How can a small antibody domain grip a helical surface that is greasy in the middle and charged around it? The target is an Xre family transcriptional regulator from Weissella, and its site poses that problem: Trp5, Ile8, Val31, Val32 and Ile35 offer hydrophobic contact, while Asp25, Glu29, Asp36 and Glu59 carry negative charge, and Arg13 and Arg34 positive charge. The binder is a nanobody, which reaches this site with its three variable loops (CDR1, CDR2 and CDR3). Both the structures and the binding outcomes described here are computed; none has been measured. Residues are numbered sequentially along each chain.

Target: MARTWNEITADYRSNANPETMLIVDALTELVVRRIDLGLTQAEVAKRANVPQSTIARIESLNKGLPSLKSLVKYANAVEIDLRLALIPFEDEAKN

Starting binder, the first parent: QVQLQESGGGLVQSGGSLRLSCAASRNIDSFLALGWYRQAPGNQRELVASITPPGGTKYVDSVKGRFTISRDIAENTVYLQMNSLNPEDTAVYYCKGYLYRRDDGASYWGKGTQVTVSS

The two are predicted to dock like this:
Amino acid sequence: MARTWNEITADYRSNANPETMLIVDALTELVVRRIDLGLTQAEVAKRANVPQSTIARIESLNKGLPSLKSLVKYANAVEIDLRLALIPFEDEAKN
Amino acid sequence: QVQLQESGGGLVQSGGSLRLSCAASRNIDSFLALGWYRQAPGNQRELVASITPPGGTKYVDSVKGRFTISRDIAENTVYLQMNSLNPEDTAVYYCKGYLYRRDDGASYWGKGTQVTVSS
């Protein structure tokens, strides 16, 4: 019963509030990074000093959205410095 | 096994347009991410544009406003529309796809398609 990434994230996308999509988008990029590095979930867990089940839970989204703390820990394990940016809304002239 | 096949490259004059296609051997909705990379002679392969189903699109600064990545799920194809081409866009363009798997993951490259922009 392996689910695609679209299937895993589908419920969150249908409820498309901004904070949910920030977390889903960030996690998507982190998983892409894990794959680019050729790392398994177990290898990420070792780098992060957590059980593999913790990484599996983060990626599965079965128990809700991961915390910011979990995302930072994951990011550091895949050699990403996770940052927040505040971007002002554009003037009315834009789409 | 996943196969990605690029097409649509060629010779074009500066200011012209090309549309690249990347056909996938499996449903493109099954990919975690899909992207276009390019490699000019003597350079490393660099990201040009990527599309992630939940997150949208990303572009390298040098192509913003000129290139558009898109996908057609019914045709299992990812596109790169390239407008206002200049000689610096000359490169071999590669499609890359990322598959999600619980224990690991995989990425796959296409064979590449040459884009040459003459002055």

Would replacing Leu32 to Ala in CDR1 and Tyr98 to Phe in CDR3 likely compromise the hold of the binder on the target? In the parent, Leu32 packs on target Trp5, Val31 and Val32. Tyr98 packs on Val32, Ile35 and Asp36, and also hydrogen-bonds to Asp36.

Prediction: Unlikely; the hold would probably tighten, and this variant becomes the parent. Ala32 keeps only Trp5, while Phe98 keeps all its packing without the hydrogen bond. Phenylalanine perhaps suits the greasy patch better than tyrosine, but the two replacements cannot be credited separately.

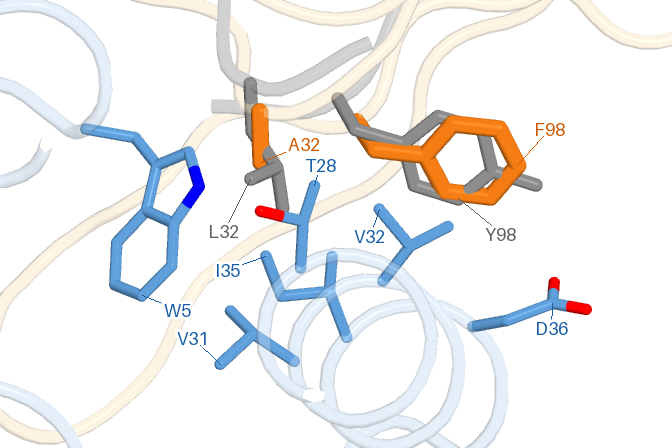
Leu32 to Ala and Tyr98 to Phe, with the old side chains in gray, the new ones in orange and target residues, including Trp5, Val31, Val32, Ile35 and Asp36, in blue. Only one of the repeated predictions is pictured each time, with dashes for its possible hydrogen bonds; some don't hold up in repeat predictions, and the text doesn't count them.

What is the expected binding outcome of Lys58 to Leu in CDR2 with Phe98 to Asp in CDR3? Lys58 forms a salt bridge with target Glu29, and Phe98 packs on Val32, Ile35 and Asp36.

Prediction: Probably greatly diminished binding, so the parent stays. The model settles on no reliable placement for either new side chain. Leu58 cannot pair with Glu29, and Asp98 would bring negative charge to a greasy patch beside Asp36; either could be harmful, and the trial does not separate them.

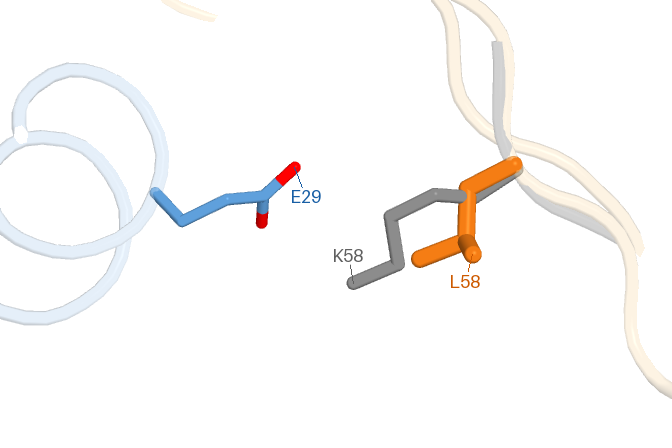
Lys58 to Leu, with the variant laid onto the earlier design's pose, near target Glu29.

Is binding to the target enhanced by the Arg102 to Gly variant? Arg102, in CDR3, hydrogen-bonds to target Gln41 through its backbone; its side chain has no recorded contact.

Prediction: Yes, enhanced, and the variant becomes the parent. The backbone of Gly102 now bonds to Arg34, as does that of Asp103, while Asp104 gives up its own backbone bond there. Glycine removes a bulky positive charge that was making no noted contact, which may ease the loop's fit, though the contacts alone do not prove it.

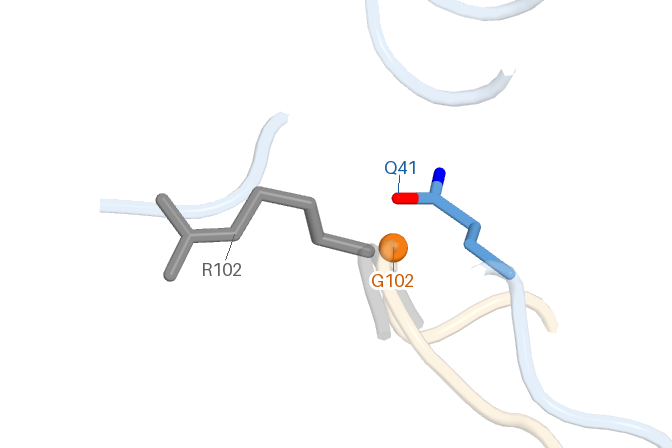
Arg102 to Gly, near target Gln41.

Is the variant with Phe31 to Tyr, Thr52 to Gln, Gly102 to His and Asp104 to Pro predicted to bind the target more strongly? Phe31 only grazes target Trp5, Thr52 packs on Thr28, Gly102 has its backbone bond to Arg34, and Asp104 lies lightly against Arg34 and Thr40.

Prediction: No, it appears comparable, and the parent stays. Tyr31 grazes Asn6, Gln52 still packs on Thr28, and His102 makes slight contact with Ala2. Pro104 packs on Leu39 and Thr40 and gains a backbone bond to Arg34, with which binder Asp103 now forms a salt bridge. Pro53 loses its packing on Trp5, and Pro54 its packing on Val24, so gains and losses may roughly cancel.

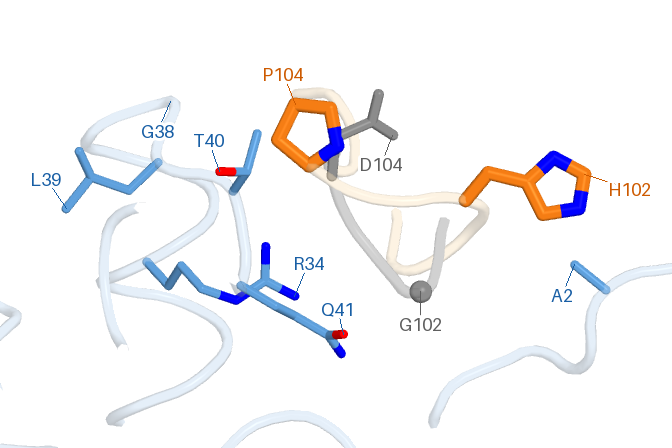
Asp104 to Pro and Gly102 to His, near target residues including Ala2, Arg34, Leu39 and Thr40.

Would Asp103 to Pro likely compromise the hold of the binder on the target? Asp103, in CDR3, has a backbone bond to target Arg34 and a backbone-to-backbone bond with Gln41.

Prediction: Unlikely; the hold probably stays the same, as does the parent. Pro103 loses the link to Arg34 but keeps the one with Gln41, which may be enough to hold this part of the loop.

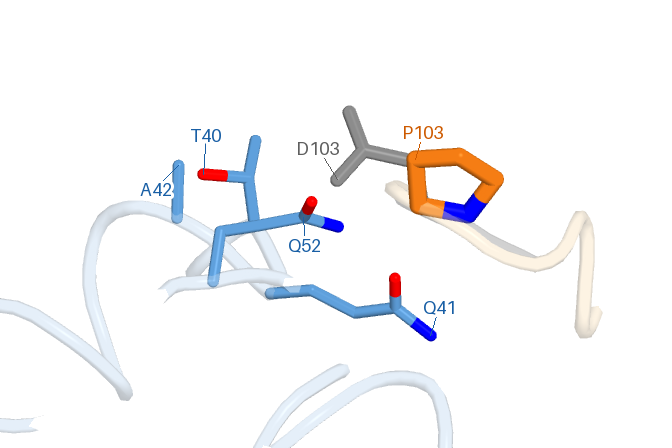
Asp103 to Pro, near target residues including Thr40 and Gln41.

What is the expected binding outcome of Ala33 to Phe in CDR1 with Pro54 to Val in CDR2? Ala33 packs on target Val32, and Pro54 packs on Val24 and Thr28.

Prediction: Probably greatly diminished binding; the parent stays. Phe33 finds no steady contact, while Val54 packs on Tyr12, Arg13, Met21 and Val24. Phenylalanine is much larger than alanine and may not fit where Ala33 sat, but the paired replacements leave the blame unassigned.

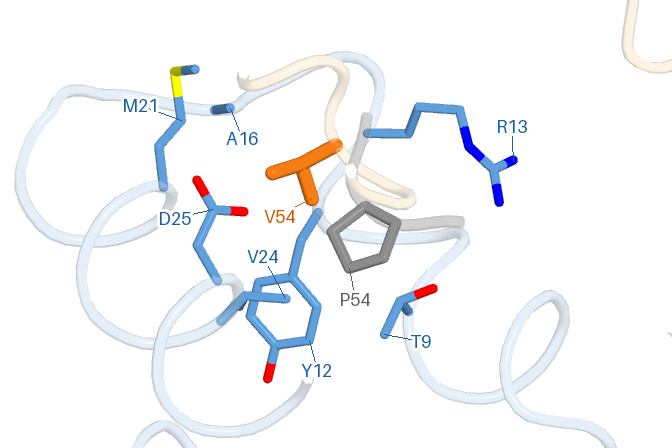
Pro54 to Val, near target residues including Tyr12, Arg13, Met21 and Val24.

Is binding to the target enhanced by the variant with Thr52 to Phe, Pro54 to Trp and Gly56 to Arg in CDR2, plus Asp103 to Pro in CDR3? Thr52 packs on target Thr28, Pro54 on Val24 and Thr28, and Gly56 touches nothing steadily. Asp103 has its backbone bonds to Arg34 and Gln41.

Prediction: Yes, enhanced, and this variant becomes the parent. Phe52 packs on Thr28 and Glu29, Trp54 on Arg13, Val24 and Thr28, and Arg56 forms salt bridges with Asp25 and Glu29. Pro103 keeps only the Gln41 bond. Since Pro103 alone changed little, the gain probably comes from CDR2, where the larger side chains cover more of the target; which of the three matters most is unresolved.

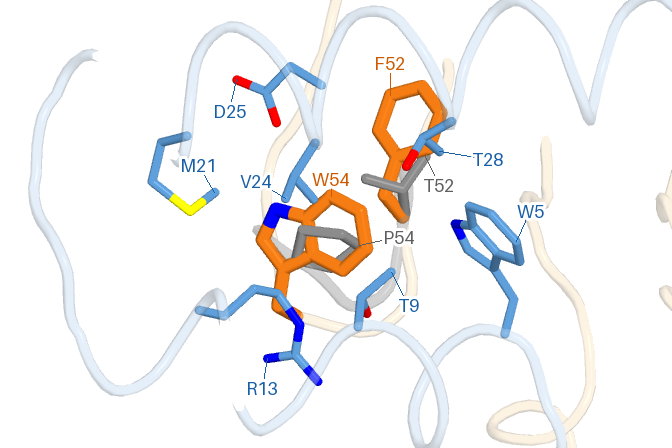
Pro54 to Trp and Thr52 to Phe, with the old binder laid onto the new pose, near target residues including Arg13, Val24 and Thr28.

Is the Tyr100 to Glu variant predicted to bind the target more strongly? Tyr100, in CDR3, packs on target Trp5, Ile8, Val31 and Ile35, and hydrogen-bonds to Glu59.

Prediction: No, it appears to bind far more weakly, and the parent stays. No dependable placement emerges for Glu100. The likely reason is its negative charge, which suits neither the greasy surroundings nor the nearby acid Glu59.

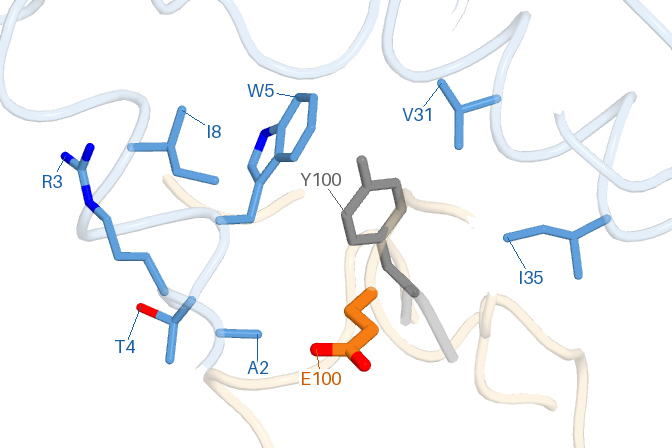
Tyr100 to Glu, near target residues including Trp5, Ile8, Val31 and Ile35.

Would Asp29 to Ile in CDR1 and Asp104 to Ala in CDR3 likely compromise the hold of the binder on the target? Asp29 lightly touches target Thr4 and Asn6; Asp104 lightly touches Arg34 and Thr40.

Prediction: Yes, likely compromising it severely, so the parent stays. Ile29 grazes only Asn6, and Ala104 only Ile35. Pro103 gains a backbone bond to Arg34, while Gly102 loses its own to Gln41. These modest shifts do not explain so large a drop.

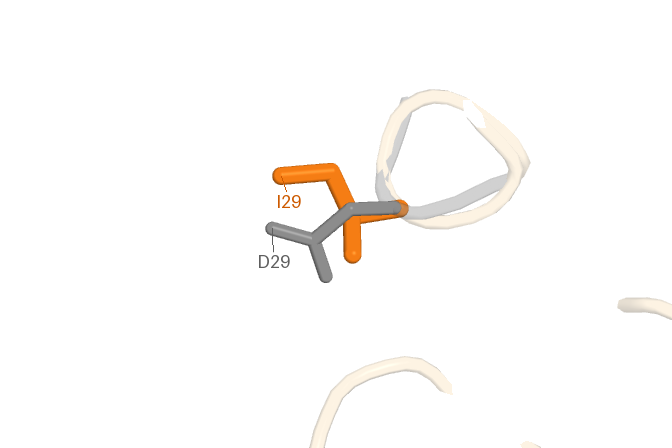
Asp29 to Ile, with the old binder laid onto the new pose; no target residue is close enough to be drawn.

What is the expected binding outcome of Ala106 to Ser? Ala106, in CDR3, sits lightly against target Ile35.

Prediction: Probably diminished binding; the parent stays. Ser106 still only brushes Ile35, but neighboring contacts shift. Gly102 loses its backbone bonds to Arg34 and Gln41 and pairs with the backbone of Arg3 instead, and Pro103 exchanges Gln41 for Arg34. Arg101 gains a side-chain bond to the backbone of Ala2. Perhaps even a small increase in size here disturbs the loop.

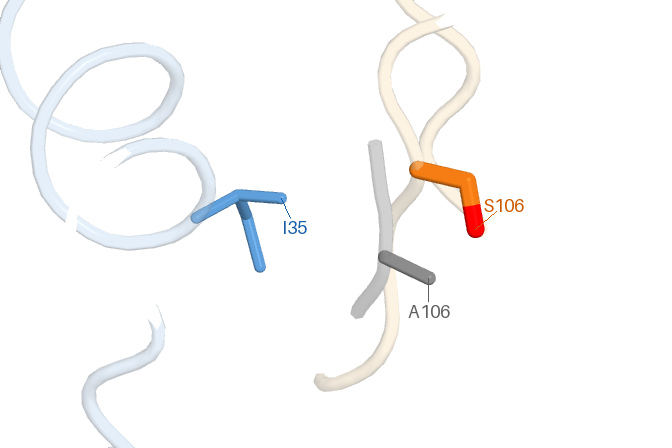
Ala106 to Ser, near target Ile35.

Is binding to the target enhanced by the variant with Asp29 to Glu in CDR1 and Tyr100 to Pro in CDR3? Asp29 lies lightly against target Thr4 and Asn6. Tyr100 packs on Trp5, Ile8, Val31 and Ile35, with a hydrogen bond to Glu59.

Prediction: No, greatly diminished; the parent stays. Glu29 of the binder grazes Asn6. Pro100 still packs on Trp5, Val31 and Ile35 but loses Ile8 and the bond to Glu59. Proline has neither tyrosine's aromatic ring nor its hydroxyl, a plausible cause, although position 29 changed too.

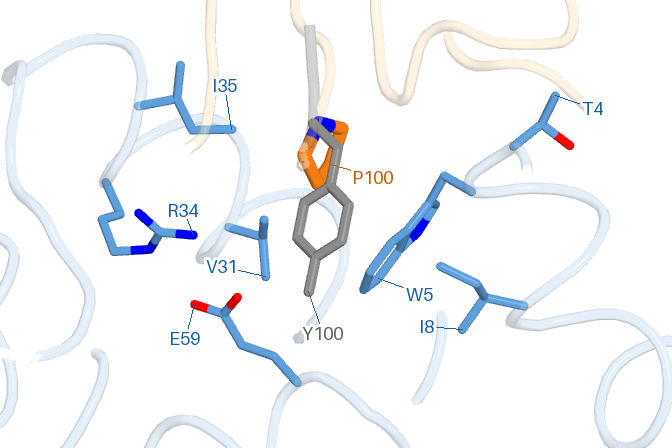
Tyr100 to Pro, near target residues including Trp5, Ile8, Val31, Ile35 and Glu59.

Is the variant with Lys96 to Asn and Ala106 to Val, both in CDR3, predicted to bind the target more strongly? Lys96 forms a salt bridge with target Asp36, and Ala106 brushes Ile35.

Prediction: No, it appears to bind more weakly, and the parent stays. Asn96 makes no steady contact, and Val106 still just brushes Ile35. Gly102 again trades its bonds to Arg34 and Gln41 for backbone pairing with Arg3. Uncharged asparagine cannot replace the salt bridge, which may account for part of the loss; Val106 may account for the rest.

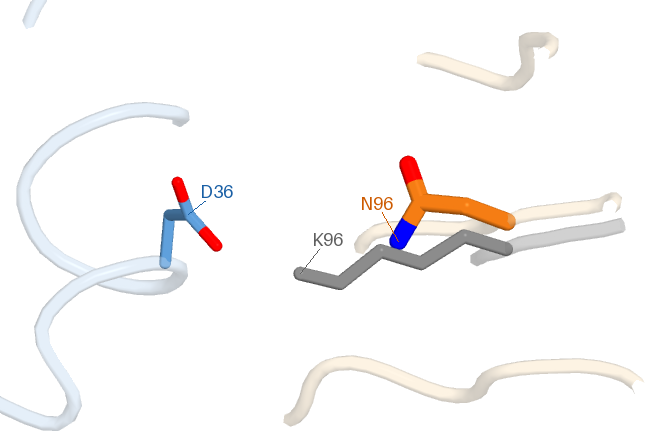
Lys96 to Asn, near target Asp36.

Would Lys58 to Glu in CDR2 and Tyr100 to Phe in CDR3 likely compromise the hold of the binder on the target? Lys58 has its salt bridge with target Glu29. Tyr100 packs on Trp5, Ile8, Val31 and Ile35, and hydrogen-bonds to Glu59.

Prediction: Yes, likely compromising it severely; the parent stays. Glu58 sets one negative charge near another, Glu29. Phe100 still packs on Trp5, Val31 and Ile35, but misses Ile8 and the bond to Glu59. Charge repulsion and the lost hydroxyl are both plausible causes, and this trial cannot weigh one against the other.

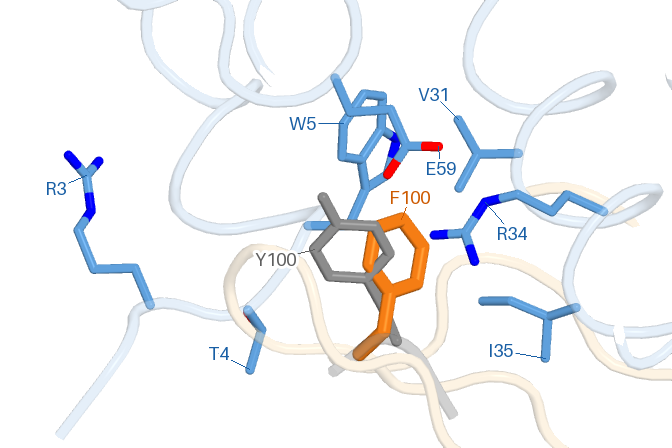
Tyr100 to Phe, near target residues including Trp5, Val31, Ile35 and Glu59.

What is the expected binding outcome of Asp29 to Gln and Ser30 to Leu in CDR1, with Phe98 to Trp and Pro103 to Val in CDR3? Asp29 and Ser30 make only light contact, both with target Thr4 and Asp29 also with Asn6. Phe98 packs on Val32, Ile35 and Asp36, and Pro103 pairs with the backbone of Gln41.

Prediction: Probably greatly diminished binding; the parent stays. None of the four new side chains is placed with confidence. Tryptophan may be too large for the space Phe98 fills, but with four replacements at once that remains a guess.

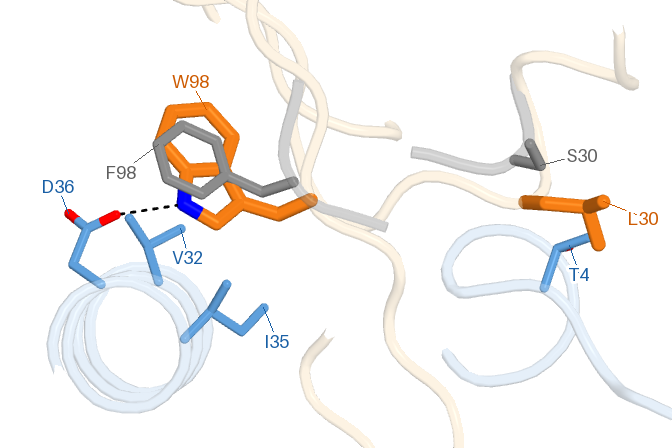
Phe98 to Trp and Ser30 to Leu, near target Thr4, Val32, Ile35 and Asp36.

Is binding to the target enhanced by the Arg56 to Glu variant? Arg56, in CDR2, forms salt bridges with target Asp25 and Glu29.

Prediction: No, essentially unaltered, and the parent stays. Glu56 now sits near Asp25, a like charge, and Trp54 exchanges Val24 for Trp5. Losing the salt bridges costs little overall, so they probably contribute little to the predicted strength.

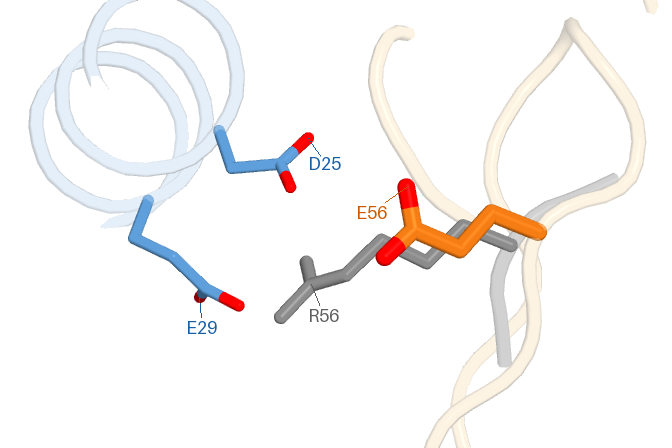
Arg56 to Glu, near target Asp25 and Glu29.

Is the variant with Phe52 to Val in CDR2 and Arg101 to Asn in CDR3 predicted to bind the target more strongly? Phe52 packs on target Thr28 and Glu29, and Arg101 only grazes Ala2.

Prediction: No, it appears comparable, and the parent stays. Val52 grazes Thr28, and Asn101 still grazes Ala2. Trp54 gains packing on Trp5, which may offset the smaller side chain at position 52.

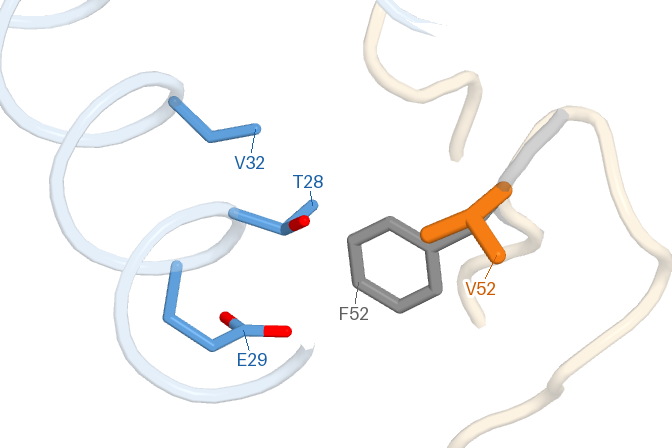
Phe52 to Val, near target Thr28, Glu29 and Val32.

Which design is the overall best? It is the parent that stands after this last trial, with Leu32 to Ala, Thr52 to Phe, Pro54 to Trp, Gly56 to Arg, Tyr98 to Phe, Arg102 to Gly and Asp103 to Pro. It is predicted to bind far more strongly than the starting binder.

Final binder: QVQLQESGGGLVQSGGSLRLSCAASRNIDSFAALGWYRQAPGNQRELVASIFPWGRTKYVDSVKGRFTISRDIAENTVYLQMNSLNPEDTAVYYCKGFLYRGPDGASYWGKGTQVTVSS

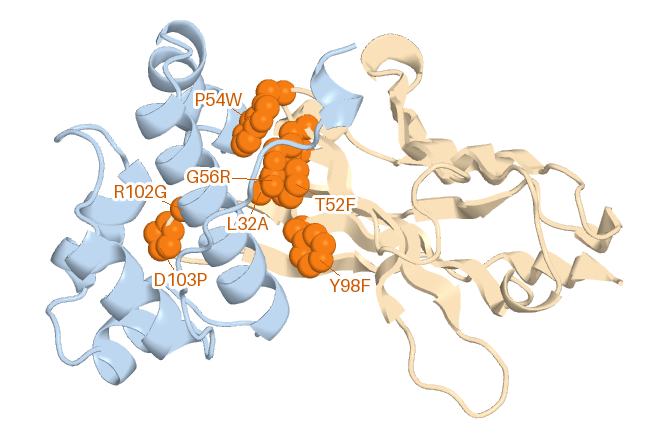
The whole final complex, with the target in pale blue, the binder in pale orange and the side chains that differ from the start as orange spheres.

What, then, does this target want from a binder? The predictions favor an aromatic core in CDR3. Tyr100 is the clearest case: glutamate alone is predicted to be ruinous there, and proline and phenylalanine both appear in much weaker variants, so a ring with a hydroxyl looks best. Position 98 favors phenylalanine against Val32 and Ile35; aspartate and tryptophan appear only in failed combinations.

Around that core, the predictions favor lysines facing the target's acids: Lys58 toward Glu29 and Lys96 toward Asp36. Every variant that removes one is weaker, though always with a second replacement. Positive charge is not needed everywhere, since position 56 tolerates glutamate.

In CDR2, broad side chains at 52 and 54 accompany a gain, with Trp54 the likelier contributor because Val52 is tolerated. Small residues seem wise at 33 and 106, where larger ones accompany losses, while glycine suits 102 and proline is accepted at 103. Position 29 is best left as aspartate for now: its replacements all sit in much weaker variants, but never alone. Above all, the predictions advise against putting negative charge into the greasy center or beside Glu29.